# Minibinder variants against a Verrucomicrobiae alpha/beta fold hydrolase

The target is an alpha/beta fold hydrolase from Verrucomicrobiae, possibly a single domain of the protein.

Target sequence: MPIYALHGNLGAPSDWDRIGLDELVARNLWAESDRNFRTWAIDFCTEIPAGSENVLVGYSMGGRLTLHALIAAPDLWKRAVIVSAHPGLECPEDRLARRSSDQVWAKHARELPWEEFLQKWNAQGVLAGQEPSAAQRELESRRESVARAFENWSLGAQEDLRERLARISTPVTWVTGERDAKFSALAAEMAALMPNGEHVVLPDCGHRVLFEKPEALARLLGS

Starting minibinder: SLIMTDEEVDELSRPMTIEQEDAFAAASIAFRREFGDSDDLDALVDIFIEYGLDPEELYKIFA

Structure prediction before any mutation:
């Protein structure tokens, strides 16, 4: 069964190589960031072969895109796995503030020396000062696409998806790390809200589940 | 091509309920799977009607 995989912001399709599943089809989201959430979801779901055998997994930004693909075509997916992803900010003021913040990141992606931009990005708390990866450095050639993703796929440009997700019968597993209190609380809420939702908390794991616990994630996808 | 821009989709969907927006996505996917990049507006209109959508805004965008 094909497993379609959506990487995070400043990520790459190769981030999924650590999962080690042959059926995994990693999407390059930097080829697609010219479309907002809704039009991207229609485009993406149109390209996926119809049937009950498709599995979708998304990490962080890719998890938020996964939610939009679920909403656009709930019957296309046998199940989905949402990894460290936000269902949407409830407060309009928080959405506006986040959109403004992400516009600044888009400007940085277009204008800063690329190494300086990557160091600023990786210095954020959840990223814990990770050194820039080779894949992140290679993204310089797609820096306009990265900037457009900050704009088009900002959490501040996303609606609160709770009401829409509550209507979806597709089985969805929300995965979070034990040390990620904020996203674990959101995932628990969403698992309770969705008709066939569940929440898996990974022990001794932070926000960056794909990088910290790839074997645990592989077992959830392979089952 | 009858593939809509972000602005066209936002304009079309602005008055829609959540249920109508879900139907719009399903109709859009169904049209593109069956007809590809076709310019057949009548076929798109027929699919919108099948999914319970009002095709009037399609005529404004594409006619």
């Amino acid at each position: 069964m094909p497993i379609y995989a959506l990487h995070g912001n400043l990520g790459a399709p190769s981030d999924w190589d650590r999962i080690g599943l042959d059926e995994l089809v990693a999407r390059n989201l930097w080829a697609e960031s010219d479309r907002n959430f809704r039009t991207w979801a229609i485009d993406f779901c149109t390209e996926i072969p119809a049937g009950s055998e498709n599995v979708l997994v998304g990490y962080s930004m890719g998890g938020r895109l996964t939610l939009h693909a679920l909403i656009a075509a709930p019957d296309l997916w046998k199940r989905a796995v949402i990894v460290s992803a936000h269902p949407g900010l409830e407060c309009p003021e928080d959405r506006l503030a986040r959109r403004s913040s992400d516009q600044v990141w888009a400007k940085h992606a277009r204008e800063l020396p690329w190494e300086e931009f990557l160091q600023k990005w990786n210095a954020q708390g959840v990223l814990a000062g990770q050194e820039p990866s080779a894949a992140q450095r290679e993204l310089e050639s797609r820096r306009e696409s990265v900037a457009r993703a900050f704009e088009n796929w900002s959490l501040g440009a996303q609606e609160d998806l709770r009401e829409r997700l509550a209507r979806i019968s597709t089985p969805v597993t929300w995965v979070t790390g034990e040390r990620d209190a904020k996203f674990s609380a959101l995932a628990a809420e969403m698992a309770a809200l969705m008709p066939n939702g569940e929440h898996v908390v990974l022990p001794d794991c932070g926000h960056r589940v794909l990088f910290e616990k790839p074997e645990a994630l592989a077992r959830l996808l392979g089952s | 091509s009858l593939i809509m821009t972000d602005e066209e989709v936002d304009e079309l969907s602005r008055p829609m309920t959540i249920e109508q927006e879900d139907a719009f996505a399903a109709a859009s996917i169904a049209f593109r799977r069956e007809f590809g990049d076709s310019d057949d507006l009548d076929a798109l209109v027929d699919i919108f009607i099948e999914y319970g959508l009002d095709p009037e805004e399609l005529y404004k965008i594409f006619a």

Every structure and effect described here is a computed prediction, and none has been confirmed by experiment.

## The two binder helices and the target's arginines

Variant 1 combines the binder mutations Ile3→Leu, Asp10→Asn, Ile18→Val and Arg32→Pro, and scores far below the starting design. No reliable bound arrangement emerges. In the starting design, Ile3 in the N-terminal loop grazes target Arg35, and Asp10 in helix 1 grazes target Asn36. In helix 2, Ile18 rests against target Glu163, Arg164 and Arg167, while Arg32 forms a salt bridge with target Asp43. Proline removes that charge and tends to break helices, making it a plausible culprit, but the four mutations cannot be separated. The starting design remains the parent, the best design so far and the base for the next variant.

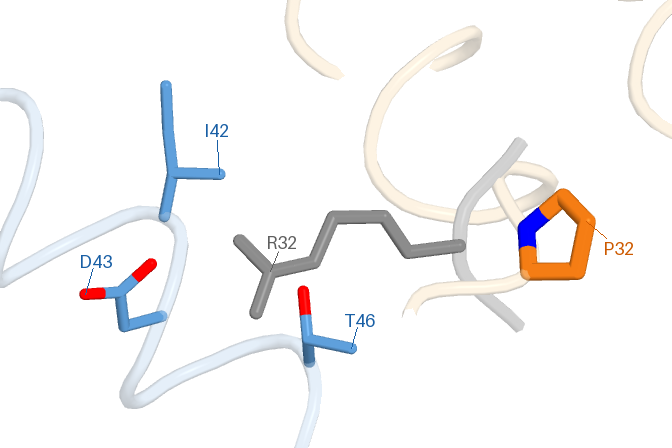
Arg32→Pro, laid onto the parent's pose beside target Ile42, Asp43 and Thr46, with the old side chain in gray, the new one in orange and target residues in blue. Only one of the repeated predictions is pictured each time, with dashes for its possible hydrogen bonds; the description keeps to bonds found in a majority of the models.

Variant 2 carries Asp10→Ile, which is predicted to destabilize the complex severely. The parent's slight contact between Asp10 and target Asn36 hardly explains why the variant has no dependable pose. A hydrophobic side chain may simply be a poor fit beside this polar patch. Asp10 stays.

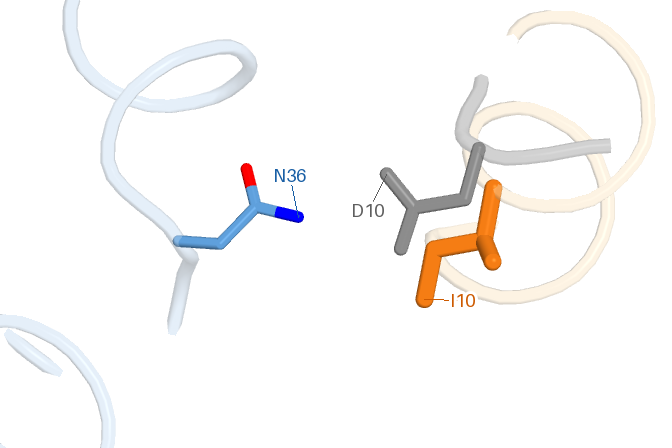
Asp10→Ile in the binder, shown with target Asn36.

With Ile18→Ser, variant 3 has a higher predicted affinity than the parent. Isoleucine lay against three charged target residues: Glu163, Arg164 and Arg167. Serine keeps the contact with Arg164 and adds a hydrogen bond to Arg167, so a small hydroxyl group seems better matched to this surface. Further along helix 2, binder Ile29 now meets target Ala72 and binder Arg33 meets target Thr46, although binder Glu21 comes near the like charge of target Glu159. This variant becomes the parent.

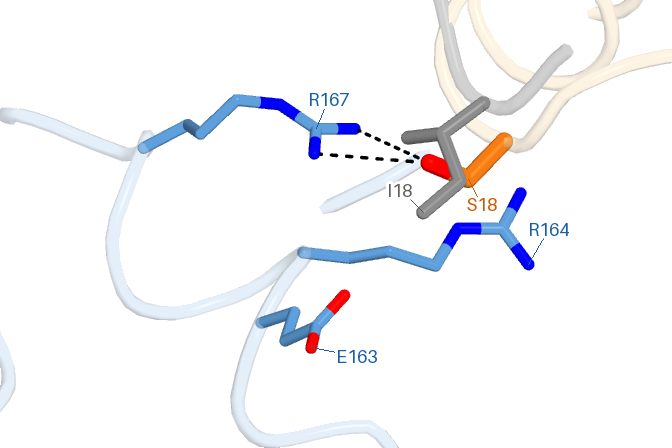
Ile18→Ser in the binder, shown with target Glu163, Arg164 and Arg167.

Arg33→Leu, in variant 4, scores far below the parent. In helix 2, Arg33 hydrogen-bonds to the backbone of target Cys45 and Ile48 and leans on target Thr46. Leucine's side chain cannot donate hydrogen bonds, which probably explains why the binder no longer settles into a credible position. Arg33 is kept.

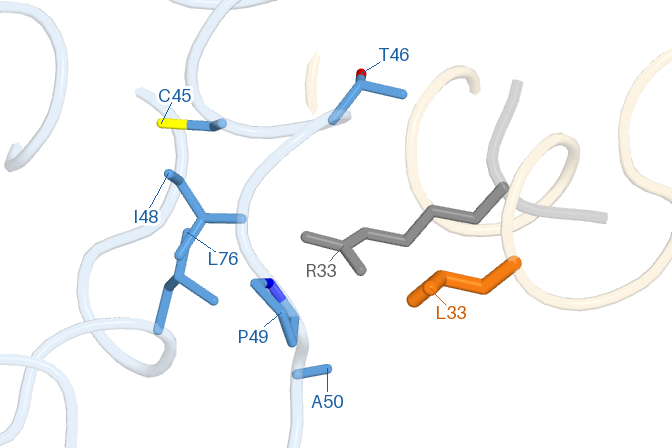
Arg33→Leu, laid onto the parent's pose near target Cys45, Thr46, Ile48 and Ala50.

Variant 5 makes Ser13→Gly, Glu19→Arg, Glu21→Asp and Arg32→Leu together, and its predicted affinity is much lower. Its placement is too uncertain for new contacts to be read. In the parent, binder Ser13 hydrogen-bonds to target Arg38, and binder Glu19, Glu21 and Arg32 form salt bridges with target Arg167, Arg164 and Asp43, respectively. The mutations remove the hydroxyl, reverse one charge, shorten the reach of another and delete a third. Any of these could contribute, and none is carried forward.

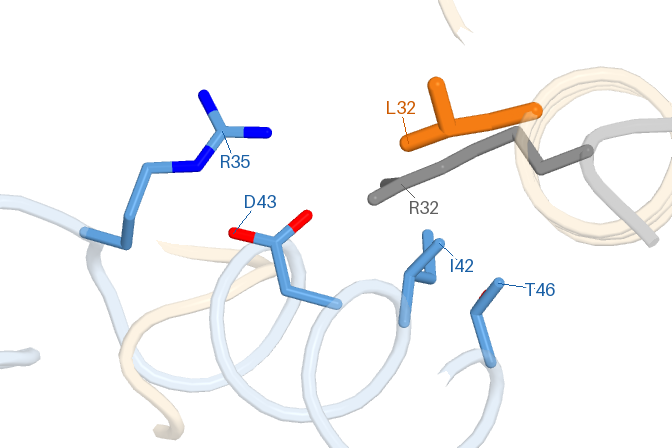
Arg32→Leu, laid onto the parent's pose near target Arg35, Ile42, Asp43 and Thr46.

In variant 6, Ser13→Thr is predicted to stabilize the complex. This helix 1 position keeps its hydrogen bond to target Arg38 and now also packs against that side chain. Threonine offers the same hydroxyl plus a methyl group, which likely supplies the extra contact. Binder Asp6 also gains a hydrogen bond to target Asn36. Thr13 joins Ser18 in the new parent.

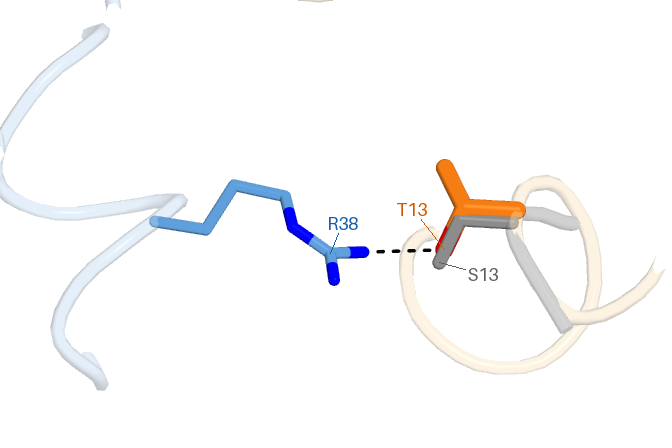
Ser13→Thr in the binder, shown with target Arg38.

## Helix 2 and the margins of the interface

Variant 7, Phe35→Tyr, scores about level with the parent. Neither ring at this helix 2 position makes lasting contact with the target, so the added hydroxyl has no evident partner there. The parent keeps Phe35.

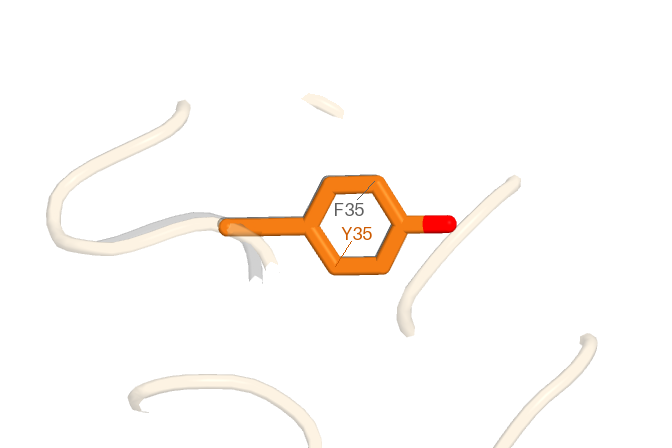
Phe35→Tyr in the binder, with no target residue near enough to draw.

Variant 8 brings together Glu19→Ile, Glu21→Ile, Ser28→Met and Arg32→Lys, and predicted affinity is essentially unchanged. Binder Ile19 only brushes target Arg167, where glutamate formed a salt bridge. Binder Ile21 lies against target Arg38 but gives up the bridges to target Arg38 and Arg164, along with the unfavorable closeness to target Glu159. Binder Met28 contacts target Ile42 as serine did, and binder Lys32 preserves the bridge to target Asp43 while touching target Ile42 and Thr46.

Elsewhere, binder Asp10 gains a salt bridge to target Arg38 and binder Arg33 reaches target Ala50, while the two contacts gained in variant 6 disappear. Gains and losses may cancel. The two glutamates appear replaceable in this combination, but the parent is retained.

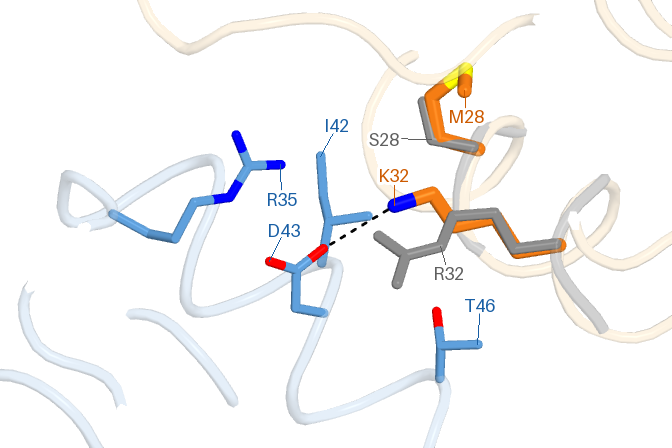
Arg32→Lys and Ser28→Met in the binder, shown with target Arg35, Ile42, Asp43 and Thr46.

## Helix 1 and the adjoining loop

Glu11→Arg, in variant 9, is predicted to destabilize the complex strongly. Neither side chain at this helix 1 position has a steady target contact, so the effect seems indirect. Binder Met4 loses its backbone hydrogen bond to target Arg35, and binder Asp6 loses both its salt bridge to Arg35 and a hydrogen bond to target Asn36. A new bridge from binder Asp10 to target Arg38 apparently does not compensate. The mutation is set aside.

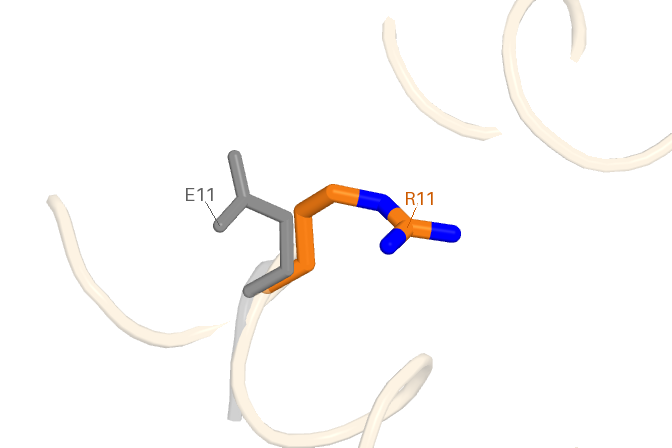
Glu11→Arg in the binder, with no target residue within drawing range.

Variant 10 introduces Pro15→Gly and scores above the parent. Position 15 lies in the loop between helices 1 and 2 and stays clear of the target with either residue. The one contact gained is the salt bridge from binder Asp10 to target Arg38, this time without the losses seen in variant 9. Replacing rigid proline with flexible glycine may let the helices seat more comfortably. Gly15 is carried forward.

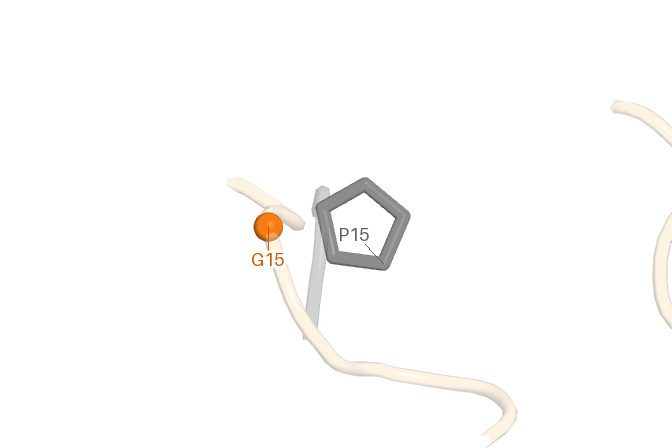
Pro15→Gly in the binder, with no target residue close enough to appear.

Asp6→Glu gives variant 11 a lower predicted affinity. In helix 1, Asp6 fits against target Arg35, Asn36 and Thr39, with a salt bridge to the arginine and hydrogen bonds to the Asn36 backbone and to Thr39. Glutamate engages only Asn36. The binder also loses Met4's hydrogen bond to target Arg35, Val9's contact with target Thr39 and Asp10's bridge to target Arg38. Since the charge is the same, the extra methylene probably puts the carboxylate out of register and disturbs its neighbors. Asp6 stays.

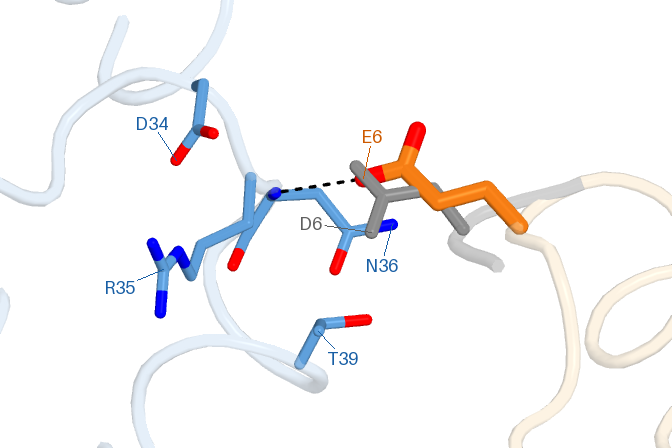
Asp6→Glu in the binder, shown with target Asp34, Arg35, Asn36 and Thr39.

Variant 12 applies Glu11→Arg to the parent that now carries Gly15, and the score barely moves. Position 11 again has no steady partner on the target. The contacts with target Arg35 survive this time, though binder Glu19 loses its salt bridge to target Arg167. The contrast with variant 9 suggests that the mutation's effect depends on its background, perhaps through the more flexible loop. The parent is unchanged.

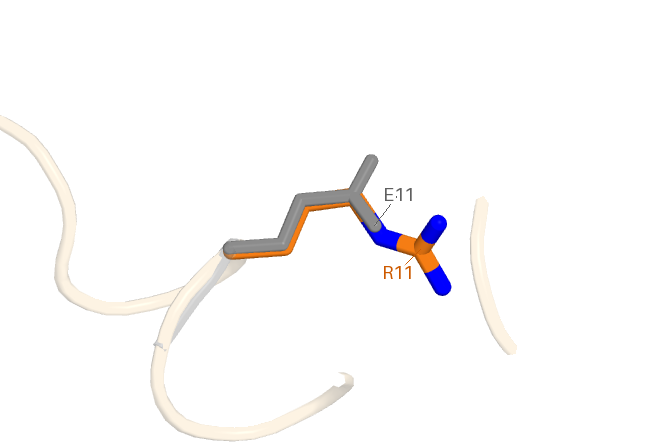
Glu11→Arg on the Gly15 background, with no target residue near enough to draw.

## Around target Arg35 to Thr46, and Ala72

Variant 13, Arg32→Ile, scores below the parent. Binder Arg32 lies along target Ile42, Asp43 and Thr46 and forms a salt bridge with Asp43, despite the nearby positive charge of target Arg35. Isoleucine touches only Thr46, which binder Ile29 now contacts too. Losing the bridge and the long side chain's packing seems to cost more than relief from the repulsion returns. Arg32 is kept.

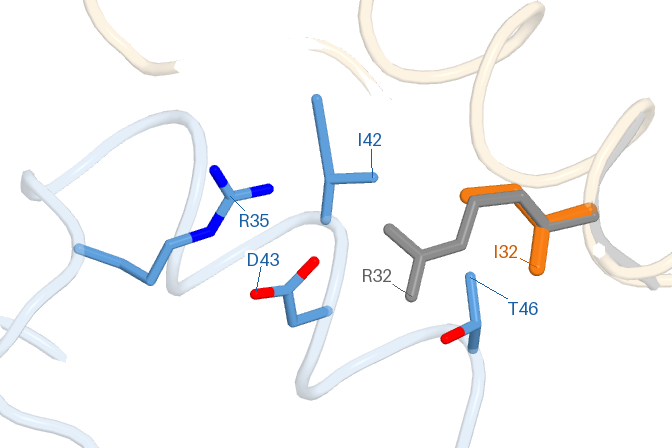
Arg32→Ile in the binder, shown with target Arg35, Ile42, Asp43 and Thr46.

Variant 14 combines Val9→Ala, Glu11→Arg, Leu12→Val and Ala63→Leu, and is predicted to stabilize the complex. Binder Val9 packed against target Arg38 and Thr39, whereas alanine only skims them. Binder Asp6 also stops packing against Thr39. Positions 11 and 12 in helix 1 and position 63 at the C-terminus have no lasting target contact before or after. The contacts therefore do not explain the gain, and no single mutation can take the credit. All four pass into the new parent.

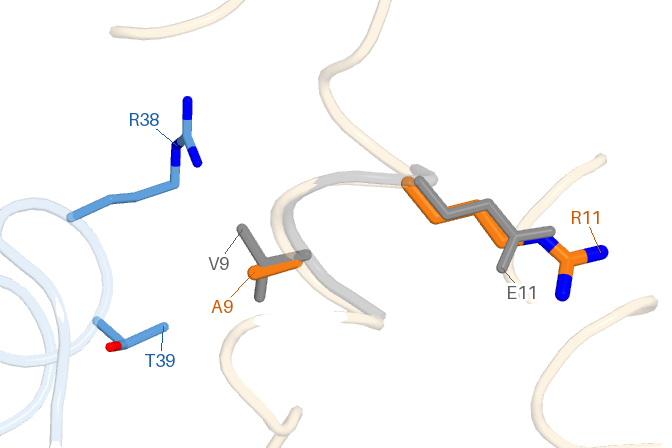
Val9→Ala and Glu11→Arg in the binder, shown with target Arg38 and Thr39.

With Met4→Gln, variant 15 has a lower predicted affinity. This loop residue hydrogen-bonds to target Arg35 through its backbone, and glutamine preserves that bond. The contacts give no reason for the drop, though methionine might help to organize the binder's own N-terminus. Met4 stays.

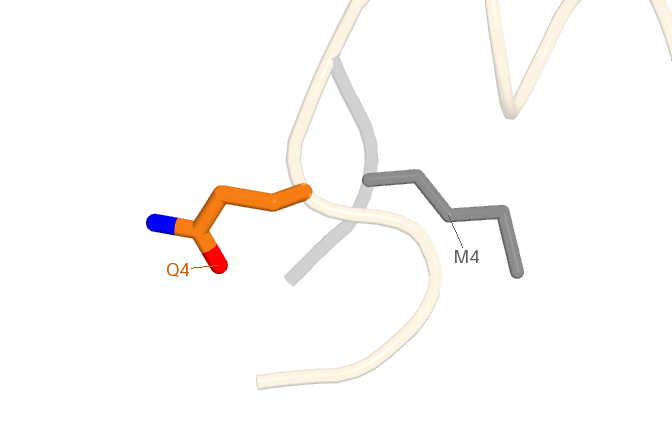
Met4→Gln in the binder, with no target residue within drawing range.

Ala26→Gly leaves variant 16 roughly even with the parent. Both residues make only glancing contact with target Ala72 from helix 2, so the methyl group seems to add little to the interface. The mutation is not adopted.

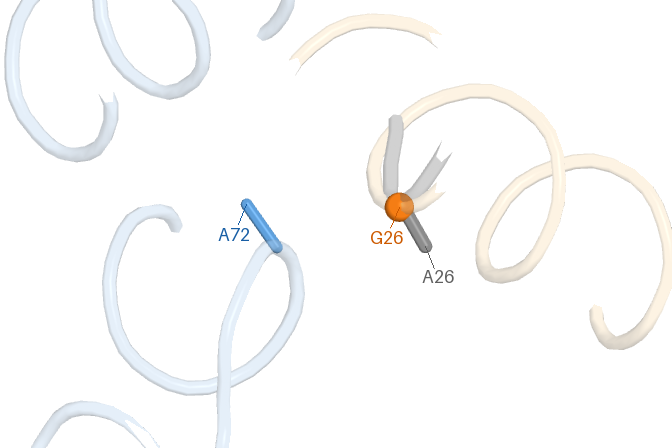
Ala26→Gly in the binder, shown with target Ala72.

Variant 17 carries Ser28→Asn, with no appreciable change in predicted affinity. Asparagine rests on target Ile42 just as serine does, and as methionine did in variant 8. This helix 2 position appears to accept varied side chains without a clear benefit. Ser28 remains.

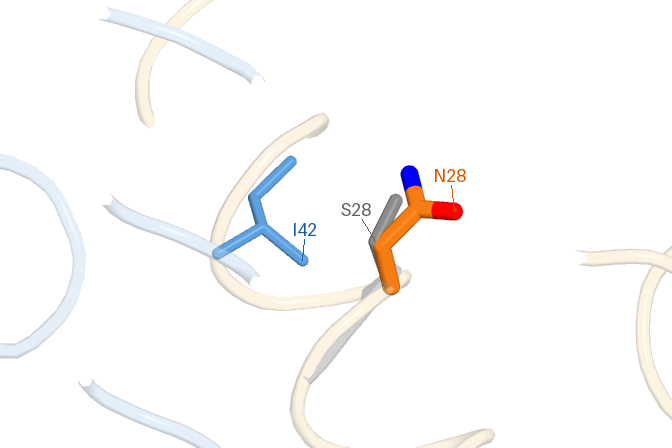
Ser28→Asn in the binder, shown with target Ile42.

In variant 18, Arg32→Asp is predicted to destabilize the complex sharply. Aspartate touches only target Thr46, losing the salt bridge to target Asp43 and the packing against Asp43 and target Ile42. Isoleucine lost the same contacts at a smaller cost, so the added penalty may come from placing a negative charge in the vicinity of Asp43. The parent keeps Arg32.

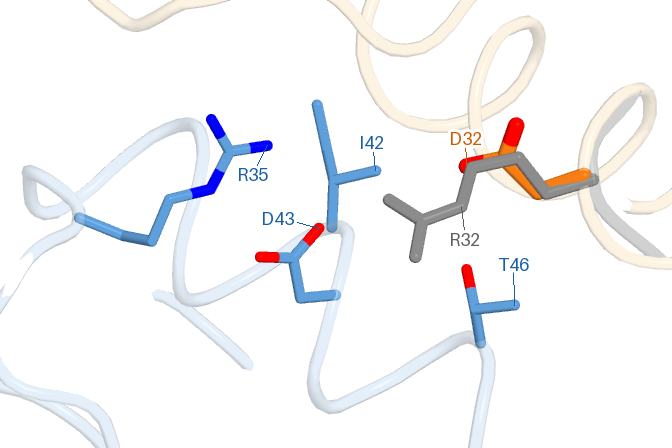
Arg32→Asp in the binder, shown with target Arg35, Ile42, Asp43 and Thr46.

## What the predictions favor

The best design overall is variant 14, which scores far above the starting design and has a confidently predicted interface. It carries Val9→Ala, Glu11→Arg, Leu12→Val, Ser13→Thr, Pro15→Gly, Ile18→Ser and Ala63→Leu.

Final minibinder: SLIMTDEEADRVTRGMTSEQEDAFAAASIAFRREFGDSDDLDALVDIFIEYGLDPEELYKIFL

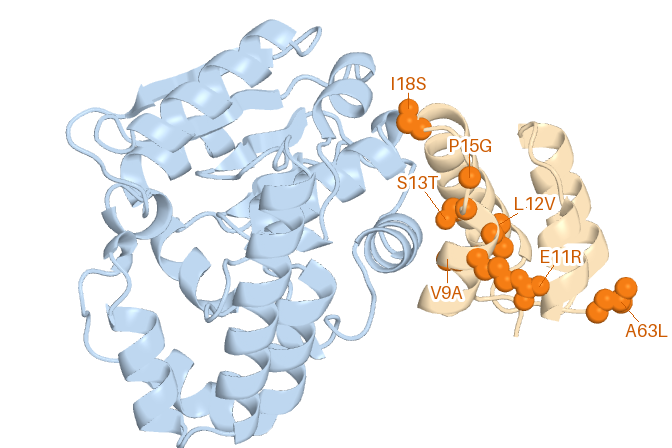
The whole final complex, with the target in pale blue, the binder in pale orange and side chains that differ from the start as orange spheres.

Along helix 1, the predictions favor short polar side chains facing target Arg35, Asn36, Arg38 and Thr39. Binder position 6 prefers aspartate to glutamate, Asp10 links target Asn36 and Arg38, and threonine at 13 both hydrogen-bonds to Arg38 and packs against it. In the loops, methionine is preferred to glutamine at binder position 4, and glycine to proline at 15.

Helix 2 meets target Arg164 and Arg167 with a small hydroxyl at binder position 18 and salt bridges from binder Glu19, Glu21 and Asp22, although the glutamates could be replaced in one combination. Binder Phe24, Ala25 and Ile29 cover target Ile42, with Ala25 and Ile29 also reaching target Ala72. These three were never mutated, so their value is inferred from contacts alone. Binder position 32 calls for a long, positive side chain to pair with target Asp43, and position 33 for an arginine that hydrogen-bonds to the backbone of target Cys45 and Ile48. Binder positions 26, 28 and 35 tolerate the substitutions tried.

The predictions argue against isoleucine at binder positions 10, 18 and 32, leucine at 33, a longer acid at 6 and a negative charge at 32. Positions away from the target, such as binder residue 11, also need care, because a mutation there can be costly in one background and neutral in another.